# Nanobody substitutions against a VapC family toxin

The target is a type II toxin-antitoxin system VapC family toxin from a Marinimicrobia bacterium, possibly a single domain of it.

Target sequence: MIVVDTNVIAYLMINGEFTDRAKKVFMKDPEWVAPVLWKYEFLNILATLVNTGRADLNDVIKHYEKTIKILSRIEKEPNYDNVLSLTKHHKISAYDAQFVSLAMEINIPLITQDNQLLENFPDLAKSMHQFIS

Starting nanobody, numbered sequentially like the target: QVQLQESGGGLVQAGGSLRLSCAASERTDDIFSMGWFRQAPGREREFLAQIILGFGDTYYAESVKDRTTISRDNAKNTVYLEMNNLNADDTGIYFCAAAGFGARPGSNNYDYWGQGTQVTVSS

This is the structural model for those sequences.
């Protein structure tokens, strides 16, 4: 069981340069967990693809609906007292702290490409490359 | 609810091949993977192969990987199992299974199971 950040989900669900690496993460551990925040961040990623001319609006609407249905079972909420405590002690956003807090509470790795999280939580956070190596 | 229907079982001669089909019902929106299992008389159910729908990636049990292929029809919710060089130890009931996101290959944590189809290998 692993906590994944929204970018790892996006790499799996949006075909691109890092999709093959995200697939290897899934094949190593298919039991993904993320706070419900992931779907709002994912929606913003899709909106950016539309607004920059890299994706068609109708395709993105259908893809969003399909993705949230497939991944609805991964959603798990952290203790928000712990989230706020992390933001105070580690100078990270409450958004990032949700993923970190969830991984700490369950005692499982956080898979992320965020260099700040990798540096601040070296025993908890792993890059996709570090996890599959 | 998803319903799975296996076909293609029956009597096969040793050294021969089998090709099984599994059709899923039209309501497959929540299915992420499909797989094949078998059960010989008096034995536990054994994982054979899995395919990740949408990606096409496959995973095989080590014991059968050199003679087994899982595939799908891209236009249909149908998966196939081909196995070559059959022997008497391949006799058993073959089950199709389907799972939502997060099912480990080789686990029994599949959400949907077919009724199974008998394969009998004669010497």
């Amino acid at each position: 069981m692993i906590v994944v950040d929204t970018n790892v989900i996006a790499y799996l669900m949006i075909n691109g340069e890092f999709t093959d690496r995200a697939k290897k993460v899934f094949m190593k551990d298919p039991e993904w967990v993320a706070p419900v925040l992931w779907k709002y961040e994912f929606l913003n990623i899709l909106a950016t693809l539309v607004n920059t001319g890299r994706a068609d609006l109708n395709d993105v609407i259908k893809h969003y609906e399909k993705t949230i249905k497939i991944l609805s079972r991964i959603e798990k909420e952290p203790n928000y007292d712990n989230v706020l405590s992390l933001t105070k002690h580690h100078k990270i956003s409450a958004y990032d702290a949700q993923f970190v807090s969830l991984a700490m509470e369950i005692n499982i790795p956080l898979i992320t490409q965020d260099n700040q999280l990798l540096e601040n939580f070296p025993d908890l956070a792993k890059s996709m490359h570090q996890f599959i190596s | 609810q998803v319903q799975l229907q296996e076909s293609g079982g029956g009597l096969v001669q040793a050294g021969g091949s089998l090709r099984l089909s599994c059709a899923a019902s039209e309501r497959t929106d929540d299915i992420f993977s499909m797989g094949w299992f078998r059960q010989a008389p008096g034995r536990e159910r054994e994982f054979l192969a899995q395919i990740i729908l949408g990606f096409g990636d496959t995973y095989y049990a080590e014991s059968v990987k050199d003679r087994t292929t899982i595939s799908r029809d891209n236009a249909k919710n149908t998966v196939y199992l081909e196995m070559n060089n059959l022997n008497a130890d391949d006799t058993g009931i073959y089950f199709c299974a389907a799972a939502g996101f997060g099912a480990r290959p080789g686990s029994n944590n599949y959400d949907y199971w077919g009724q199974g189809t008998q394969v009998t290998v004669s010497s």

All structures and outcomes here are computed predictions, not measurements.

## G100R

The G100R variant looks like a far weaker binder than the parent in the prediction. G100, in CDR3, only grazes target R73. Arginine adds bulk and positive charge there, but the complex has no reliable pose, so the cause of the loss stays open.

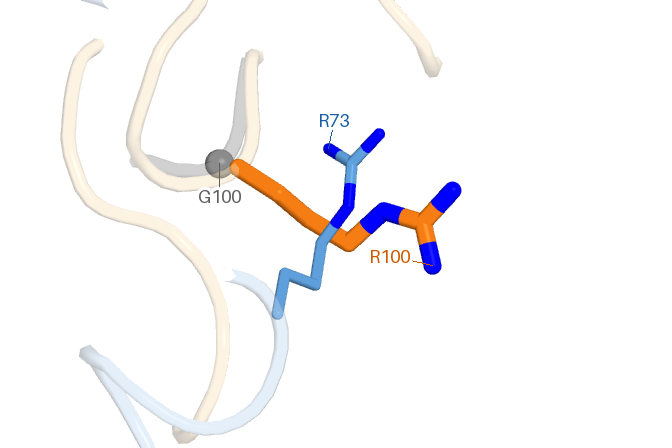
G100R beside target R73, with the old side chain in gray, the new one in orange and target residues in blue. Only one of the repeated predictions is pictured each time, with dashes for its possible hydrogen bonds; only those that persist from model to model count as bonds in the text.

## D29Q, D57E and G102W

Introducing D29Q, D57E and G102W is predicted to lower binding sharply. In the parent, D29 in CDR1 and D57 in CDR2 form salt bridges with target K69 and K23, while G102 in CDR3 brushes target F26, P30 and E31. The variant cannot be placed with confidence. A lost charge, a longer acid or a bulky indole could each be responsible.

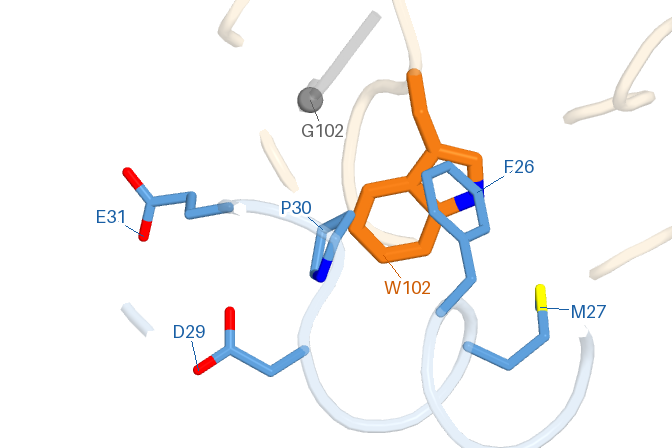
G102W laid onto the parent's pose, with target F26, M27, D29, P30 and E31.

## F101W

Predicted binding with F101W worsens greatly. F101 in CDR3 sits in a hydrophobic patch formed by target L12, F26, W32, I70, L71 and I74. Tryptophan gives no dependable pose, which suggests that the site is sensitive to ring size and shape.

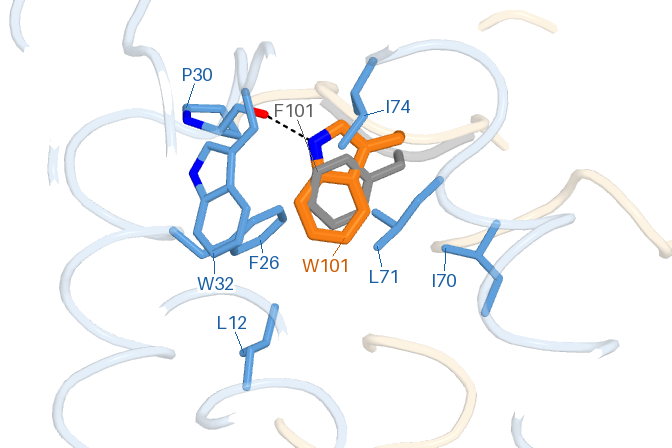
F101W among target L12, F26, P30, W32, I70, L71 and I74.

## Y110M

With Y110M, interaction with the target is expected to be favoured. Neither tyrosine nor methionine at this CDR3 position makes steady contact, and binder R104 loses its salt bridge with target D29. The contacts do not explain the gain, though an indirect effect on the loop is possible. Y110M is carried forward.

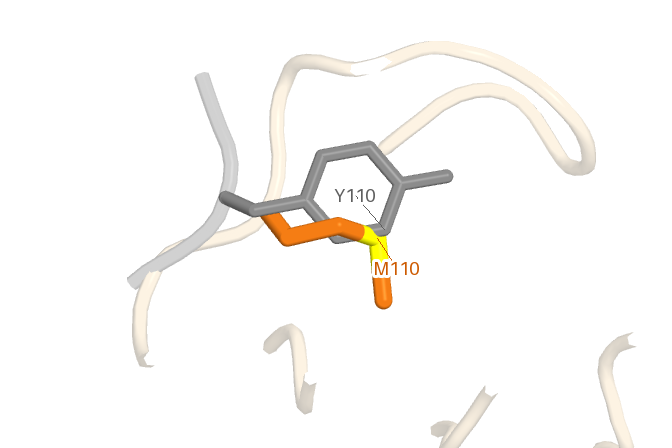
Y110M, with no target residue close enough to draw.

## G54F

The G54F variant is modelled as a better binder than the parent. G54 in CDR2 has no lasting contact, whereas phenylalanine lies against target M13, H63, K66 and I70. The ring probably helps by covering unused surface next to the patch that holds binder F101. G54F joins the parent.

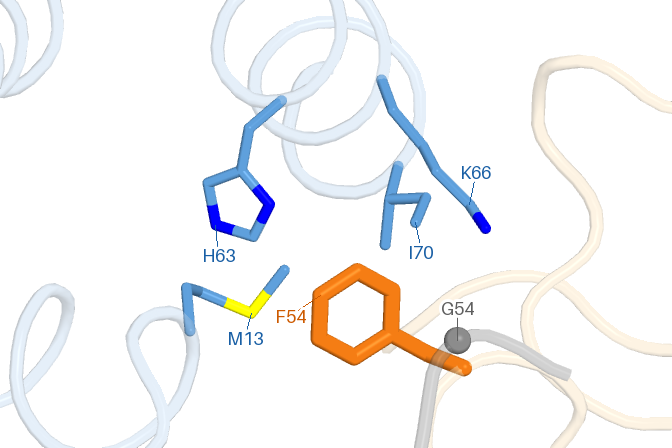
G54F with target M13, H63, K66 and I70.

## Y59A, R104F and D111N

The variant with Y59A, R104F and D111N looks far worse than the parent in predicted binding. Y59A removes CDR2 packing against target M27, and D111N removes a CDR3 salt bridge with target R73. R104, also in CDR3, hydrogen-bonds to the backbone of target M27 and K28 and rests on P30. Phenylalanine lies against target D29, P30 and E31 but cannot supply those bonds.

Binder I52 and D57 gain packing against target F26 and K23, respectively, which evidently does not compensate. No single substitution can be blamed.

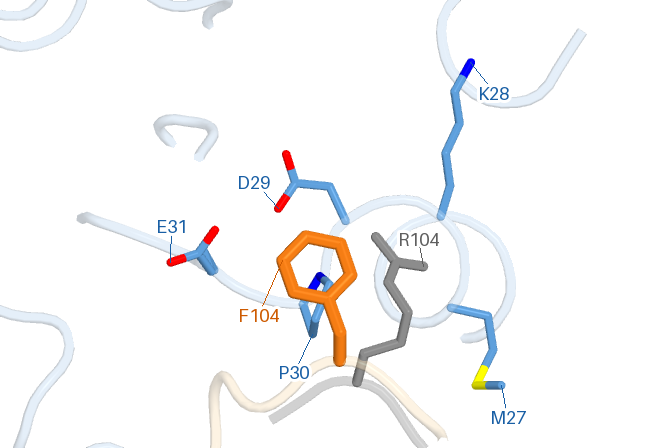
R104F with target M27, K28, D29, P30 and E31.

## D30E

Introducing D30E should leave predicted binding about intact. D30 in CDR1 only skims target K69, and the longer glutamate finds no steady partner. Little seems to depend on this contact, and the parent keeps D30.

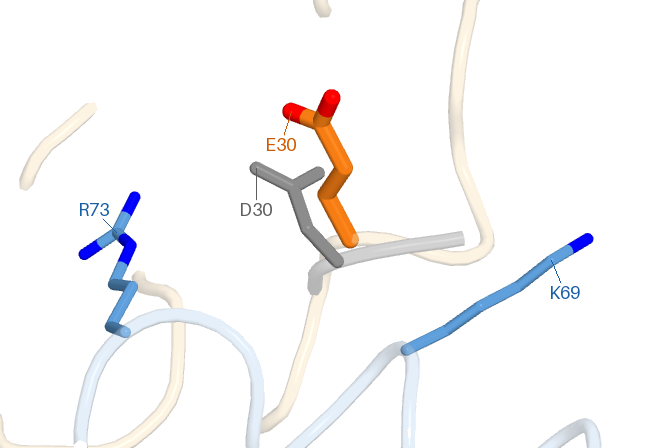
D30E near target K69 and R73.

## F101Y

Computed binding with F101Y falls steeply, and no trustworthy pose remains. Tyrosine adds a hydroxyl to the ring that sits among target L12, F26, W32, I70, L71 and I74. That mostly nonpolar site plausibly offers it neither room nor a partner.

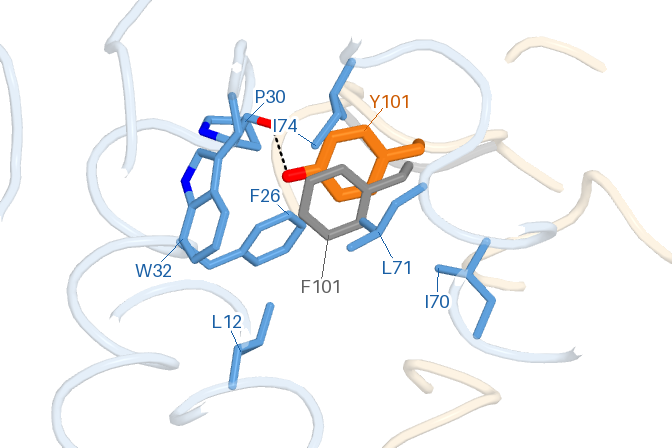
F101Y among target L12, F26, P30, W32, I70, L71 and I74.

## F55Q, Y59S and R104N

With F55Q, Y59S and R104N, the interaction is predicted to be strongly disfavoured. In the parent, F55 in CDR2 covers target L12 and K23, Y59 covers target M27, and R104 reaches the backbone of target M27 and K28. The variant has no reliable pose. Smaller polar side chains probably give up both packing and reach, though their effects cannot be separated.

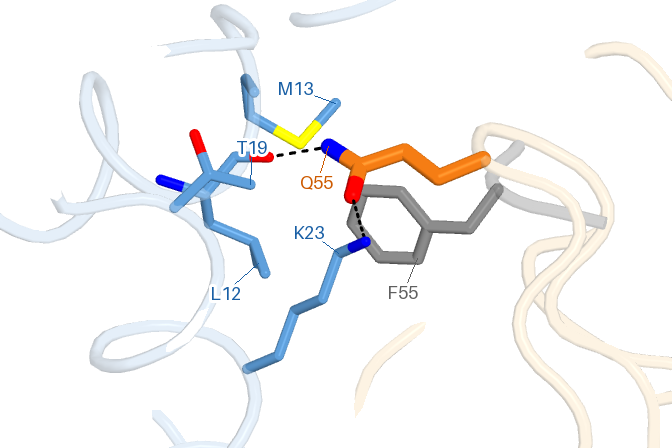
F55Q with target L12, M13, T19 and K23.

## F32Y, F54Y and F101W

The variant with F32Y, F54Y and F101W is a much poorer binder than the parent in the model. F32 in CDR1 contacts target F26 and I70, whereas Y32 keeps only F26. Y54 retains its packing and adds hydrogen bonds to target H63 and the backbone of M13. W101 occupies the same hydrophobic patch as F101 and bonds to the backbone of target P30.

Extra hydrogen bonds thus do not guarantee a better design. F101W is a suspect because it also fares badly alone, but the lost I70 contact may contribute.

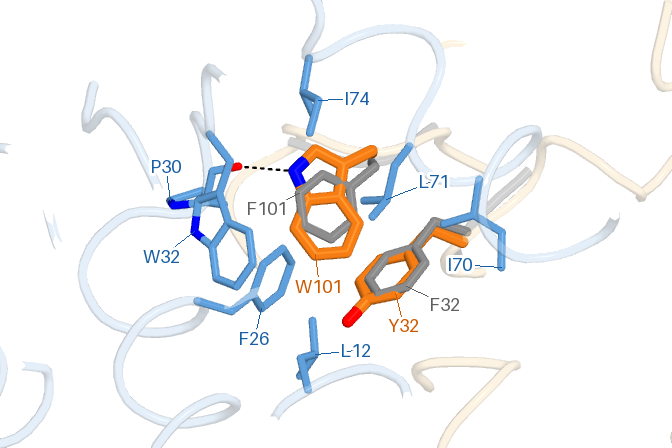
F101W and F32Y with target L12, F26, P30, W32, I70, L71 and I74.

## F32K

The F32K variant looks like a much weaker binder in the prediction and cannot be placed reliably. Lysine replaces a ring that lies on target F26 and I70. A charged side chain is probably a poor match for this hydrophobic surface.

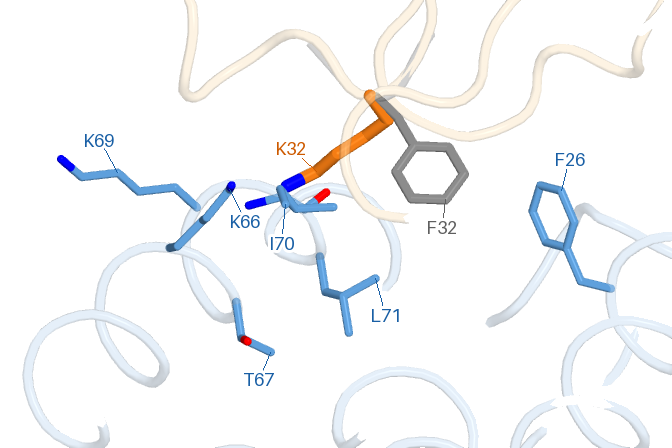
F32K laid onto the parent's pose, with target F26, K66, T67, K69, I70 and L71.

## Y112E

Introducing Y112E is expected to leave binding roughly unchanged. Y112 in CDR3 makes only glancing contact with target R73. Glutamate could in principle pair with that arginine, but it forms no steady contact. The parent keeps Y112.

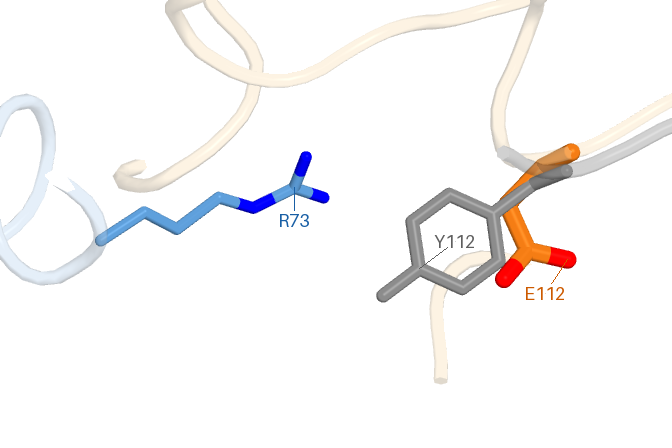
Y112E near target R73.

## D30E, G100R and A103V

Predicted binding with D30E, G100R and A103V improves. E30, like D30, only grazes target K69. R100 now hydrogen-bonds to target S72 and lies along R73, despite their like charges. V103 in CDR3 keeps alanine's light contact with target F26 and P30 and also brushes R73.

R100 makes the clearest new contacts, yet G100R alone is very damaging in the starting nanobody. Its effect seems to depend on the accompanying substitutions or on the earlier Y110M and G54F. The credit belongs to the set, and all three are carried forward.

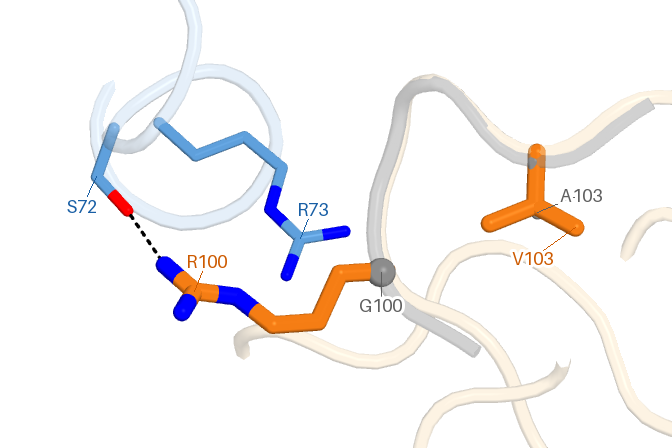
G100R and A103V with target S72 and R73.

## D29Y, F54I and F101N

With D29Y, F54I and F101N, the computed interaction is heavily disfavoured and no credible pose emerges. D29Y removes the charge that pairs with target K69, F54I removes the ring on target M13, H63, K66 and I70, and F101N offers the hydrophobic patch a small polar group. Any of these could account for the loss.

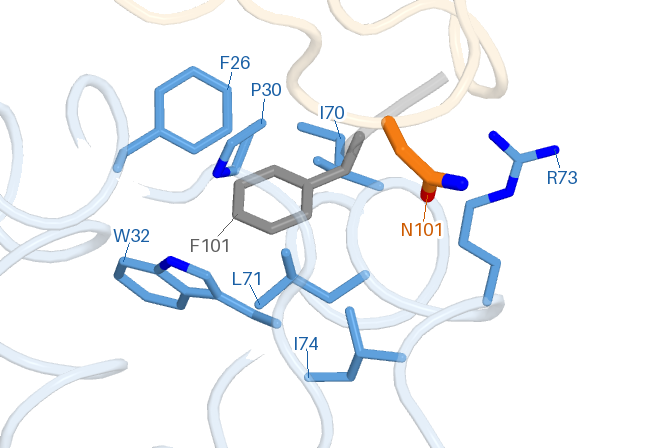
F101N laid onto the parent's pose, with target F26, P30, W32, I70, L71, R73 and I74.

## F55Y

The F55Y variant is predicted to bind about as well as the parent. Tyrosine preserves the packing on target L12 and K23 and adds a hydrogen bond to the L12 backbone. That bond may only repay the cost of taking the hydroxyl out of water. The parent keeps F55.

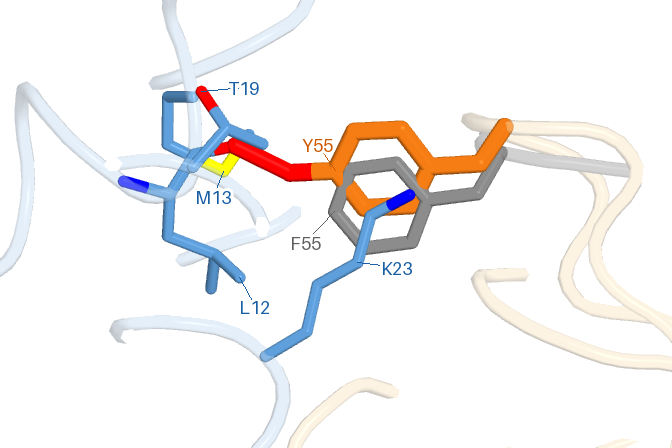
F55Y with target L12, M13, T19 and K23.

## V103I

The V103I variant looks far worse than the parent in modelled binding. V103 touches target F26, P30 and R73 only lightly, yet one more carbon leaves no reliable pose. Space may be tight here, although such light contacts do not explain so large a loss.

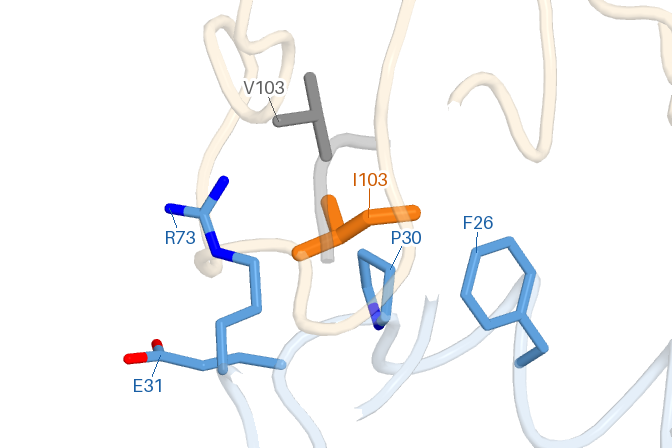
V103I with target F26, P30, E31 and R73.

## P105A

Introducing P105A is predicted to lower binding markedly, with no dependable pose. P105 in CDR3 rests against target F26 and M27. Alanine offers less surface and a freer backbone, so both packing and loop shape may suffer.

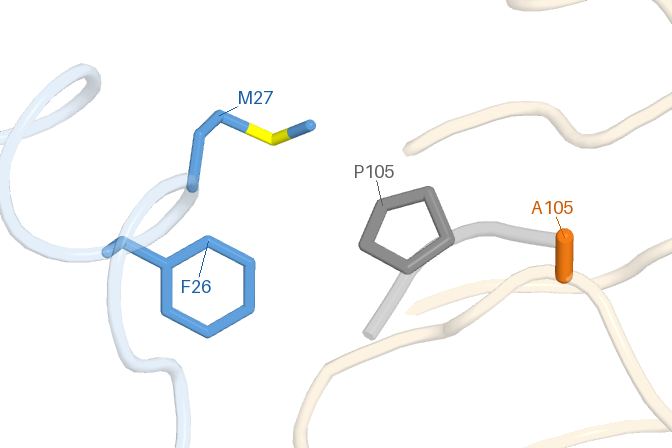
P105A laid onto the parent's pose, with target F26 and M27.

## The best design

The best design carries D30E, G54F, G100R, A103V and Y110M. It is predicted to bind far better than the starting nanobody, with a confidently modelled interface.

Final sequence: QVQLQESGGGLVQAGGSLRLSCAASERTDEIFSMGWFRQAPGREREFLAQIILFFGDTYYAESVKDRTTISRDNAKNTVYLEMNNLNADDTGIYFCAAARFGVRPGSNNMDYWGQGTQVTVSS

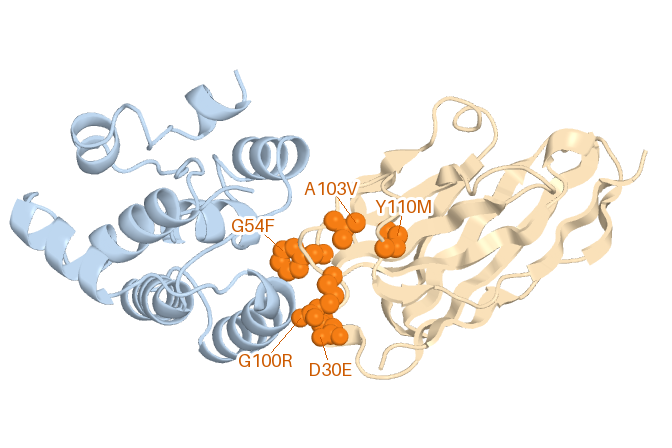
The final complex, with the target in pale blue, the binder in pale orange and side chains that differ from the start as orange spheres.

## What this target wants from a binder

The predictions favour a hydrophobic centre, with binder F101 against target L12, F26, W32, I70, L71 and I74. Around it, binder F32 covers target F26 and I70, F54 extends onto target M13, H63 and K66, and P105 rests on target F26 and M27. Binder position 55 accepts phenylalanine or tyrosine against target L12 and K23.

At the rim, the favoured design pairs binder D29, D57 and D111 with target K69, K23 and R73, respectively. It keeps binder Y59 on target M27, and R104 bonded to the backbone of target M27 and K28. These positions are changed only in groups, so their individual worth is uncertain. Binder M110 helps without steady contact, and R100 is supported only in the final combination.

The predictions argue against larger or more polar residues at binder position 101, lysine at 32, isoleucine at 103 and alanine at 105. Added hydrogen bonds or peripheral charges are not enough in themselves, while the clearest gain from a single substitution at the interface comes from placing a ring on unused target surface.